Researcher: The target is a bacterial Mor transcription activator domain-containing protein, possibly just one domain of it: MGYKQANKIFPVDLLNEIQNYVDGQYVYIPRKDGNQKMWGEVNRSKEIISKRNIEIFKKYNNGISVKELASMYYLSPKTIYKVIKKIKSSL

The starting antibody Fv, numbered sequentially along each chain, is: VH: QVQLVQSGAEVKKPGSSVKVSCKASGGSIYKRVISWVRQAPGQGLEWMGGIILFVGEINYAQKFQGRVTITADESTSTAYMELSSLRSEDTAVYYCARLFYYDTDDPDYYPFAIDIWGQGTTVTVSS VL: QSALTQPASVSASPGQSITISCTGTSSDVGRLDGVSWYQQHPGKAPKLLIFDVSKRASGVSHRFSGSKSGNTASLTISGLQAEDEADYYCASNLNVIITVFGTGTKVTVL

Predicted structure:
């Protein structure tokens, strides 16, 4: 994982606001909701995994590809297929 | 034996709304795909929309978008279809239907078919 | 065009065989990989005959068979009987919820 310079990524006004909270430090910027991949979130409680899996299924049913879903959720294509098949088979 | 039992026939005036109920007896609708299909006199089957309760997913046919509302109540195992701004062309038999999943060797397609149909609800729209 | 195309009518004498075609008009009409077939007698709700192209629903006579070649699915009724006189519809799903029906075929037993 590489580090990127904040002044090359953010507008100056946004960077100034960020610096009110953290200054001179390394900060992890997670992916947006729905595209987020965090190690702990993947391994959270059964309830949270079920909500993620339902979101994956809804996106799939609305035309988002398995390849895109794998990228968005940091999962293998095989895992995405398994999630989708499990929800389909419960219907 | 699972059955889908629909509400009775309705006679409506143009511009009004109709709400048809579909109660599942002997089973839950929570993890089922429930669809609504209509058939005008002498015409073919026309898909209107469908719902999956536990996923929170609803799809409507574009033709009915803005006039149709599909809802369901898990506690009573009842689905509803409401069609507003009725016209004479909406005179039809309205069916609710349950889809089932079947397993296949090809996981990349949508292996669903309708296994249970309601008895149908005749809606007549006349001035 | 948002429907699967079927012939409007097919007729034959008792004991003969008939075949009903179901053709997709474009890739966005529906996949025929999992086509299903429904029988509807006058005044009655439709009844499932065939799913997954060729699998008979429980209690359906072996006289009904389904097949697919390319973008065309087929329902064959062998040993035609008077009670087979009905309307027949193919269907396919575009996703888990959206179902596309064929235009329907009236079968007449002469």
């Amino acid at each position: 994982m590489g580090y990127k310079q904040a002044n090359k990524i953010f507008p100056v006004d946004l960077l100034n606001e960020i610096q009110n909270y953290v200054d001179g430090q390394y900060v992890y910027i997670p992916r947006k909701d729905g595209n987020q991949k965090m190690w702990g979130e993947v391994n959270r409680s059964k309830e949270i995994i079920s909500k993620r899996n339902i979101e994956i299924f809804k996106k799939y049913n609305n035309g988002i590809s398995v390849k895109e879903l794998a990228s968005m959720y940091y999962l293998s294509p095989k895992t995405i297929y398994k999630v989708i098949k499990k929800i389909k088979s419960s219907l | 034996q699972v059955q889908l039992v629909q509400s009775g026939a309705e006679v409506k005036k143009p511009g009004s709304s109709v709400k048809v109920s579909c109660k599942a007896s002997g089973g839950s609708i929570y993890k089922r795909v429930i669809s609504w299909v209509r058939q005008a006199p002498g015409q073919g089957l026309e898909w209107m929309g469908g719902i999956i309760l536990f996923v929170g997913e609803i799809n409507y046919a574009q033709k009915f978008q803005g006039r149709v509302t599909i809802t369901a109540d898990e506690s009573t195992s009842t689905a509803y279809m409401e069609l507003s701004s009725l016209r004479s062309e909406d005179t039809a038999v309205y069916y609710c239907a349950r889809l089932f999943y079947y397993d296949t060797d090809d996981p990349d397609y949508y292996p669903f078919a309708i296994d249970i149909w309601g008895q149908g609800t005749t809606v007549t729209v006349s001035s | 065009q948002s429907a699967l195309t079927q012939p409007a009518s097919v007729s034959a004498s008792p004991g003969q065989s008939i075949t009903i075609s179901c053709t997709g008009t474009s890739s966005d009409v529906g996949r025929l990989d999992g086509v299903s077939w429904y029988q509807q007698h006058p005044g009655k709700a439709p009844k499932l005959l065939i799913f997954d192209v060729s699998k008979r629903a429980s209690g359906v006579s072996h006289r009904f068979s389904g097949s697919k070649s390319g973008n065309t699915a087929s329902l064959t009724i062998s040993g035609l009987q008077a009670e087979d006189e009905a309307d027949y519809y193919c269907a396919s799903n575009l996703n888990v919820i959206i179902t596309v029906f064929g235009t329907g075929t009236k079968v007449t037993v002469l």

Modeller: All structures and binding effects here are computed estimates, and none has been tested experimentally.

Researcher: Does the first round, VH Tyr101→Asn in CDR-H3, bring any binding benefit?

Modeller: Yes, a predicted benefit. The starting design has no reliable placement on the target. With the mutation, Asn101 hydrogen-bonds to the backbone of target Lys88 and rests against the terminal Leu91. A compact amide may suit this helix end better than a bulky ring. This design becomes the reference.

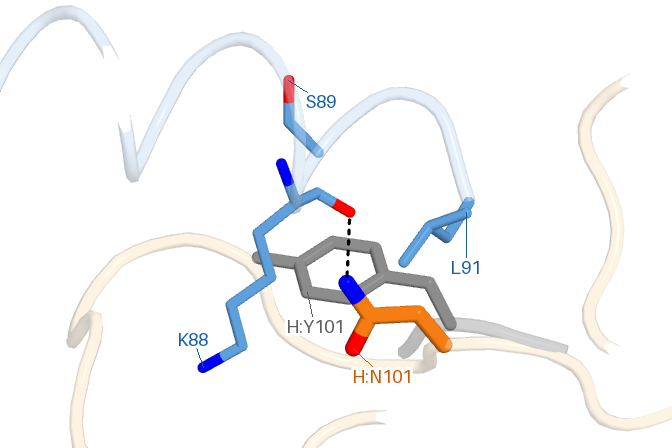
VH Tyr101→Asn near target Lys88, Ser89 and Leu91, with the old binder laid onto the new pose, the old side chain gray, the new one orange and target residues blue. These views use one predicted model apiece and draw its polar contacts as dashes; a bond that most other predictions lack is treated as absent in the text.

Researcher: Is it a worse binder after VH Asn101→Gly?

Modeller: Yes, it is predicted to bind worse. Glycine has no side chain to reach target Lys88 or Leu91, and the pose becomes uncertain again. That suggests asparagine contributes something beyond being smaller than tyrosine, so it stays.

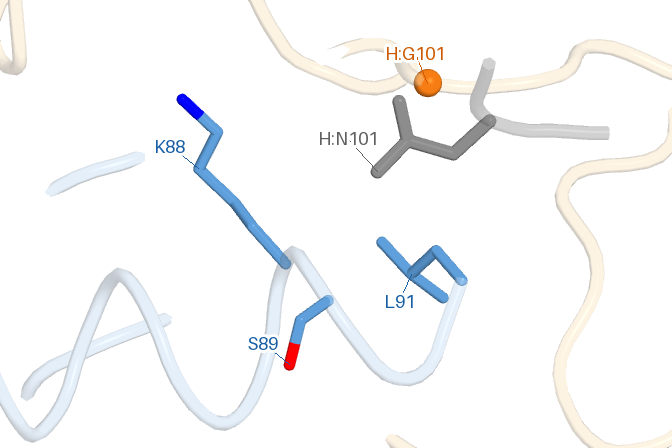
VH Asn101→Gly beside target Lys88, Ser89 and Leu91.

Researcher: Are VH Glu57→Thr and VH Asp106→Leu together tolerated without loss of affinity?

Modeller: No, predicted affinity falls. In the reference, Glu57 in CDR-H2 lies against target Lys58 and hydrogen-bonds to target Asn62, while the backbone of Asp106 in CDR-H3 bonds to target Lys88. The variant has no dependable pose. Removing acidic residues near lysines could be costly, but I can't apportion the blame. Neither mutation is kept.

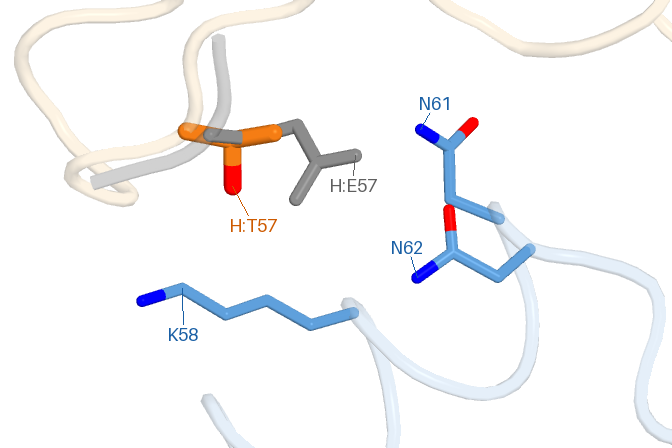
VH Glu57→Thr with target Lys58, Asn61 and Asn62.

Researcher: Which direction does binding move with VL Val96→Ile in CDR-L3?

Modeller: Downward, in the prediction. Val96 nestles among target Phe57, Lys88 and Leu91, and its backbone hydrogen-bonds to target Asn61. Isoleucine adds only one carbon, yet leaves the placement unresolved, so I infer that space is tight. Valine stays.

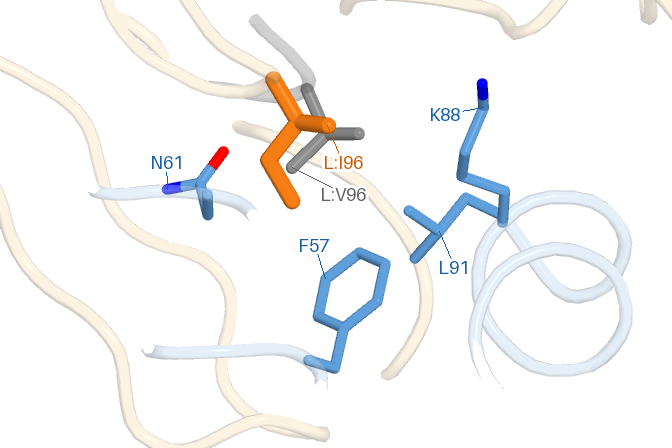
VL Val96→Ile among target Phe57, Asn61, Lys88 and Leu91.

Researcher: Any benefit from VL Val96→Lys?

Modeller: None. It's a large predicted liability, and no convincing pose emerges. Lysine would bring extra length and a positive charge into valine's largely hydrophobic niche, beside target Lys88. Crowding and repulsion could both contribute. The reference is unchanged.

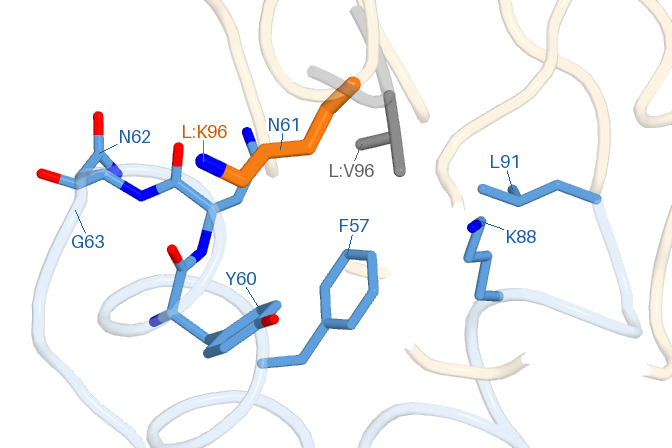
VL Val96→Lys laid onto the earlier design's pose, near target Phe57, Asn61, Lys88 and Leu91.

Researcher: Does VH Ile52→Leu in CDR-H2 make it a worse binder than the reference?

Modeller: No, predicted binding is about the same. Both isomers touch target Leu91. VH Asp105 gains contact with target Lys85, while VH Arg32 and Val33 leave target Leu91, and Arg32 loses its hydrogen bond to the backbone of target Ser90. These shifts may offset each other. Ile52 is retained.

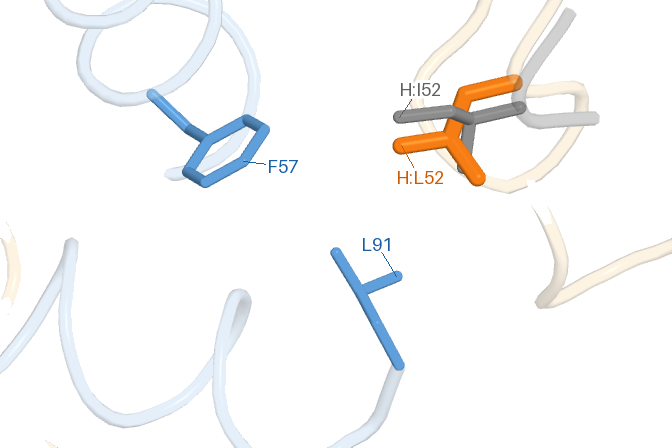
VH Ile52→Leu next to target Phe57 and Leu91.

Researcher: Is VH Tyr109→Gly in CDR-H3 tolerated?

Modeller: Yes, and predicted affinity even improves. Either residue bonds to target Lys88 through its backbone, so that bond needs no ring. Elsewhere, VH Ile52 reaches target Phe57, VH Asn59 hydrogen-bonds to target Asn61, and VH Tyr110 meets target Tyr60, although VH Arg32 and Val33 let go of the target's last residues. Glycine may free the loop to settle differently. This is the new reference.

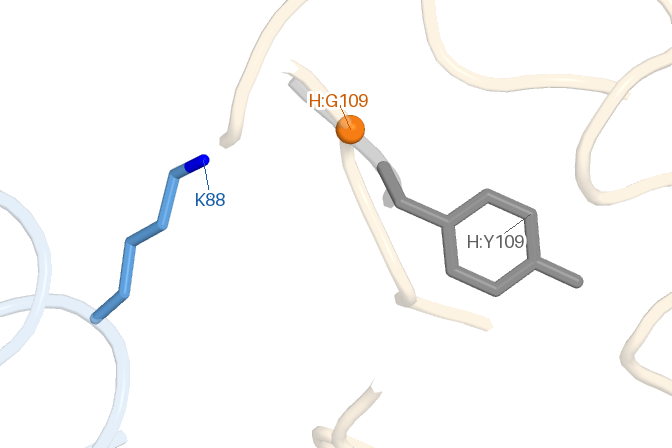
VH Tyr109→Gly beside target Lys88.

Researcher: Which way does binding go with VH Tyr110→Phe, next along the loop?

Modeller: Upward, as modelled. The ring still leans on target Tyr60, and VH Phe112 picks up contact with target Lys88. Tyrosine's hydroxyl has no apparent bonding partner on the target, so a purely nonpolar ring may be easier to bury. Phe110 is carried forward.

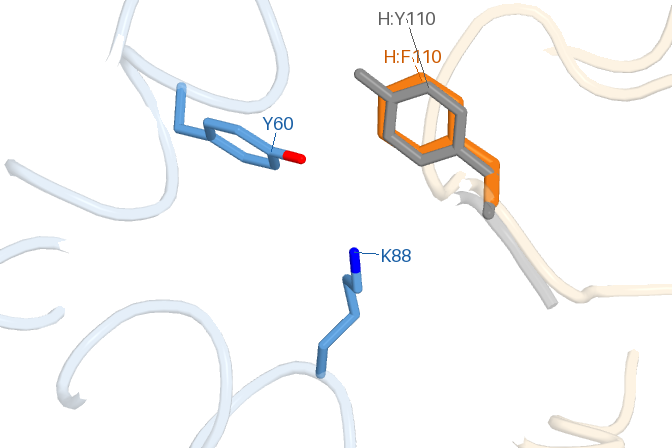
VH Tyr110→Phe with target Tyr60 and Lys88.

Researcher: Is there any benefit from combining VH Leu53→Pro and VH Asp108→Glu?

Modeller: Yes, the pair is predicted to help. Position 53 in CDR-H2 makes no lasting target contact with either residue. In CDR-H3, Asp108 only grazes target Tyr60 and Lys88, whereas Glu108 lies against target Tyr81, hydrogen-bonds to it, and bonds through its backbone to target Tyr60. VH Thr104 gains contact with target Ser89, while VH Phe112 leaves target Lys88. Proline could be shaping its loop, so I can't credit glutamate alone. Both enter the reference.

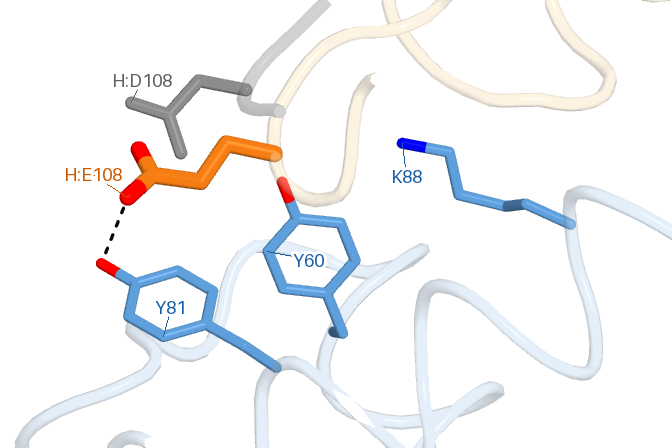
VH Asp108→Glu near target Tyr60, Tyr81 and Lys88.

Researcher: Is the antibody a worse binder after VL Ile97→Thr in CDR-L3?

Modeller: No, it is expected to bind better. Isoleucine merely brushes target Asn61, while threonine hydrogen-bonds to it. VH Glu57 also now touches and bonds to that asparagine. Threonine keeps the branched shape and adds a hydroxyl, which plausibly suits an amide neighbor. The reference takes Thr97.

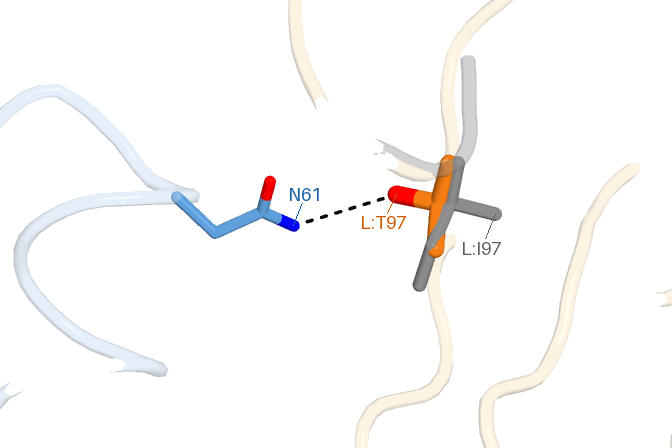
VL Ile97→Thr beside target Asn61.

Researcher: Can it take VL Thr97→Gln without losing affinity?

Modeller: No, some predicted affinity is lost. Glutamine still bonds to target Asn61, but VH Glu57 no longer does, and the backbone of VH Gly56 releases target Lys58. VH Val55 shifts from target Ile54 to Lys58, and VH Phe110 gains contact with target Asn61. The longer polar side chain may unsettle the neighboring CDR-H2. Threonine stays.

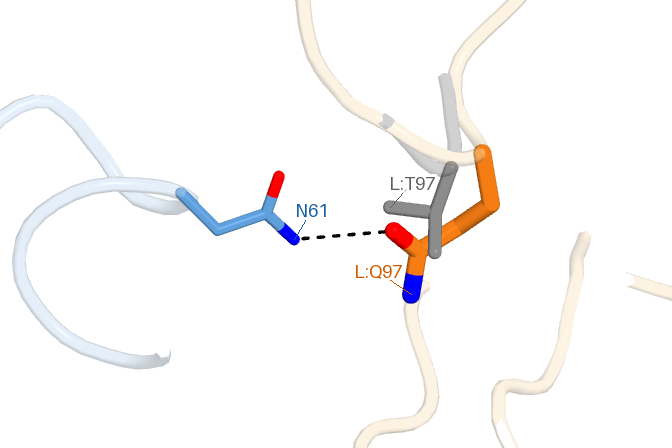
VL Thr97→Gln beside target Asn61.

Researcher: Where does binding move with VH Gly109→Pro?

Modeller: The prediction moves downward. Position 109 keeps its backbone bond to target Lys88, but VH Pro107 loses its own, VH Glu108 loses its bond to target Tyr81, and VH Thr104 leaves target Ser89. Since glycine outperforms both tyrosine and proline, this loop may need its backbone freedom. Gly109 remains.

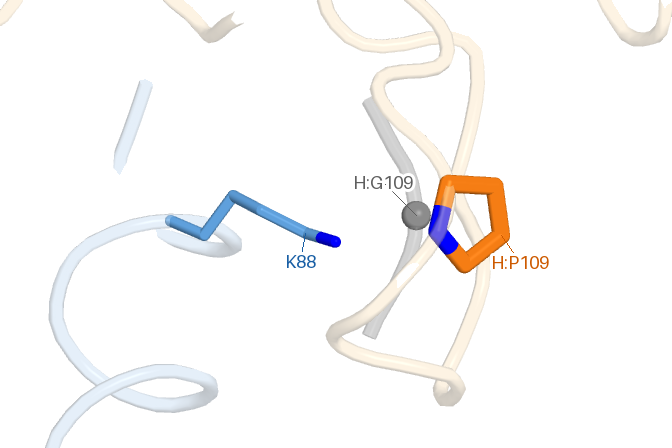
VH Gly109→Pro next to target Lys88.

Researcher: Any benefit from VH Phe54→Arg together with VH Asn101→Phe?

Modeller: None. The pair is a predicted liability. Phe54 in CDR-H2 touches target Leu91; arginine instead forms a salt bridge with target Glu47, bonds to its backbone and to target Ser90, and meets target Ile49. Phe101 contacts target Lys88 and Ser89 but lacks asparagine's hydrogen bond. VH Asp103 gains a salt bridge with target Lys85, while VH Glu57, Thr104 and Asp106 lose contacts with target Asn61, Ser89 and Lys88, respectively. The new ion pairs apparently don't cover the losses, though neither mutation can be singled out. Both are dropped.

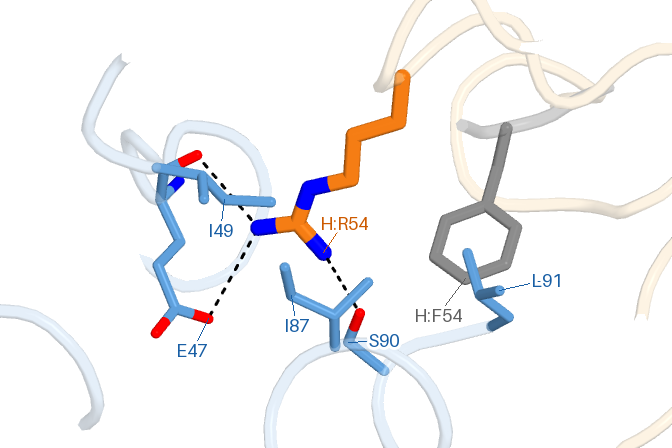
VH Phe54→Arg with target Glu47, Ile49, Ser90 and Leu91.

Researcher: Does VH Glu108→Asp leave it a worse binder?

Modeller: No, it should bind about the same, by the prediction. Aspartate preserves the contacts with target Tyr60 and Tyr81, and the backbone of VH Pro107 adds a bond to target Tyr60. Either acid serves in this setting, which cautions against attributing the earlier paired gain to glutamate's length. The reference keeps Glu108.

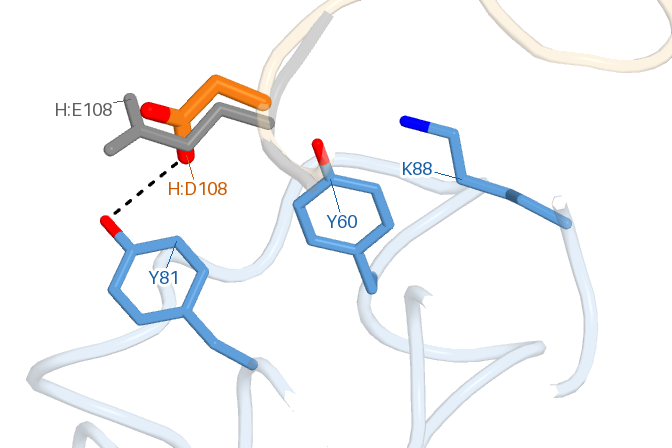
VH Glu108→Asp near target Tyr60, Tyr81 and Lys88.

Researcher: Are VH Val55→Tyr and VL Val96→His tolerated together?

Modeller: No, the predicted loss of affinity is large. VH Val55 in CDR-H2 sits against target Ile54 and Phe57, and VL Val96 against target Phe57, Asn61 and Lys88. With rings at both positions, the antibody has no trustworthy placement. Crowding would fit the other results at VL 96, but Tyr55's share is unknown. Both valines stay.

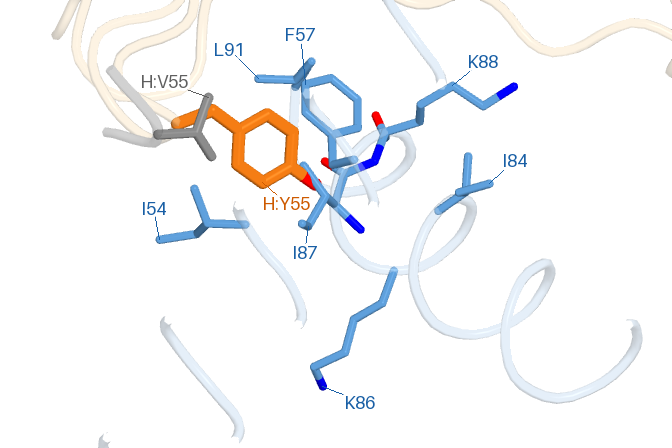
VH Val55→Tyr laid onto the earlier design's pose, near target Ile54, Phe57, Ile87 and Leu91.

Researcher: Which direction does binding take with VH Ile52→Leu on the current reference?

Modeller: Downward this time, according to the model. Leucine keeps isoleucine's contacts with target Phe57 and Leu91, but VH Phe54 leaves target Leu91 and VH Asn59 loses a hydrogen bond to target Asn62. The same mutation was neutral earlier, so branching may matter more once this residue also touches Phe57. Isoleucine is kept.

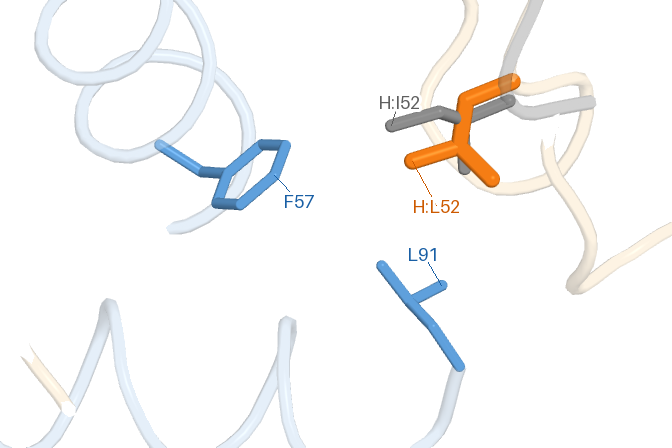
VH Ile52→Leu in the current reference, with target Phe57 and Leu91.

Researcher: Does VH Phe112→Gln with VL Asn95→Leu offer any benefit?

Modeller: None. They are a severe predicted liability. Phe112 in CDR-H3 rests on target Leu91, while Asn95 in CDR-L3 touches target Asn61 and bonds to its backbone. The variant can't be placed with confidence. It puts a polar group at a nonpolar contact and removes a hydrogen-bonding side chain, and either could be responsible. The reference stands.

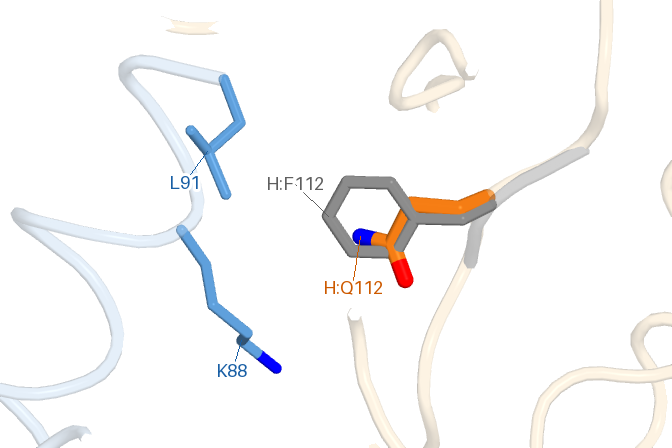
VH Phe112→Gln laid onto the earlier design's pose, beside target Lys88 and Leu91.

Researcher: Is it a worse binder with VH Gly56→Pro in CDR-H2?

Modeller: Yes, its modelled binding is weaker. The backbone bond to target Lys58 survives, but VH Val55 moves from target Ile54 to Lys58, and VH Glu57 no longer lies against target Lys58 and Asn61. Proline's rigid ring probably misaligns its neighbors, so glycine stays.

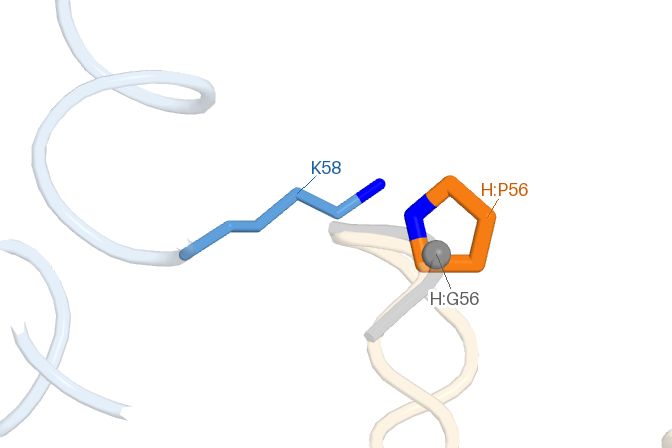
VH Gly56→Pro beside target Lys58.

Researcher: Which design is best overall?

Modeller: The reference from round ten, carrying VH Leu53→Pro, Tyr101→Asn, Asp108→Glu, Tyr109→Gly and Tyr110→Phe, plus VL Ile97→Thr. It is predicted to bind far better than the start, with moderate confidence in the interface.

Its sequence is: VH: QVQLVQSGAEVKKPGSSVKVSCKASGGSIYKRVISWVRQAPGQGLEWMGGIIPFVGEINYAQKFQGRVTITADESTSTAYMELSSLRSEDTAVYYCARLFNYDTDDPEGFPFAIDIWGQGTTVTVSS VL: QSALTQPASVSASPGQSITISCTGTSSDVGRLDGVSWYQQHPGKAPKLLIFDVSKRASGVSHRFSGSKSGNTASLTISGLQAEDEADYYCASNLNVTITVFGTGTKVTVL

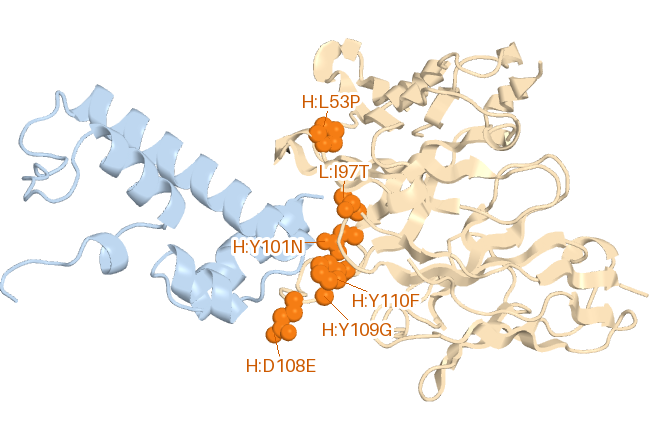
The whole final complex, with the target pale blue, the binder pale orange and side chains that differ from the start as orange spheres.

Researcher: What does this target want from a binder?

Modeller: The predictions favor closely fitting nonpolar side chains around target Ile54, Phe57 and Leu91. VL Val96 and VH Ile52 have the most direct support, accompanied by VH Val33, Phe54, Val55 and Phe112. Against target Tyr60, phenylalanine is preferred to tyrosine at VH 110.

Around target Asn61 and Asn62, they favor hydrogen-bonding partners: a short threonine at VL 97, alongside VL Asn95 and VH Glu57 and Asn59. Target Lys88 is held by VH Asn101 and the CDR-H3 backbone at 106, 107 and 109, while either acid at VH 108 pairs with target Tyr81.

They disfavor enlarging VL 96, putting glycine or tyrosine at VH 101, and replacing VH Gly56 or Gly109 with proline. A mutation that keeps its own contacts, or adds a salt bridge, can still accompany weaker predicted binding when other residues lose their hold.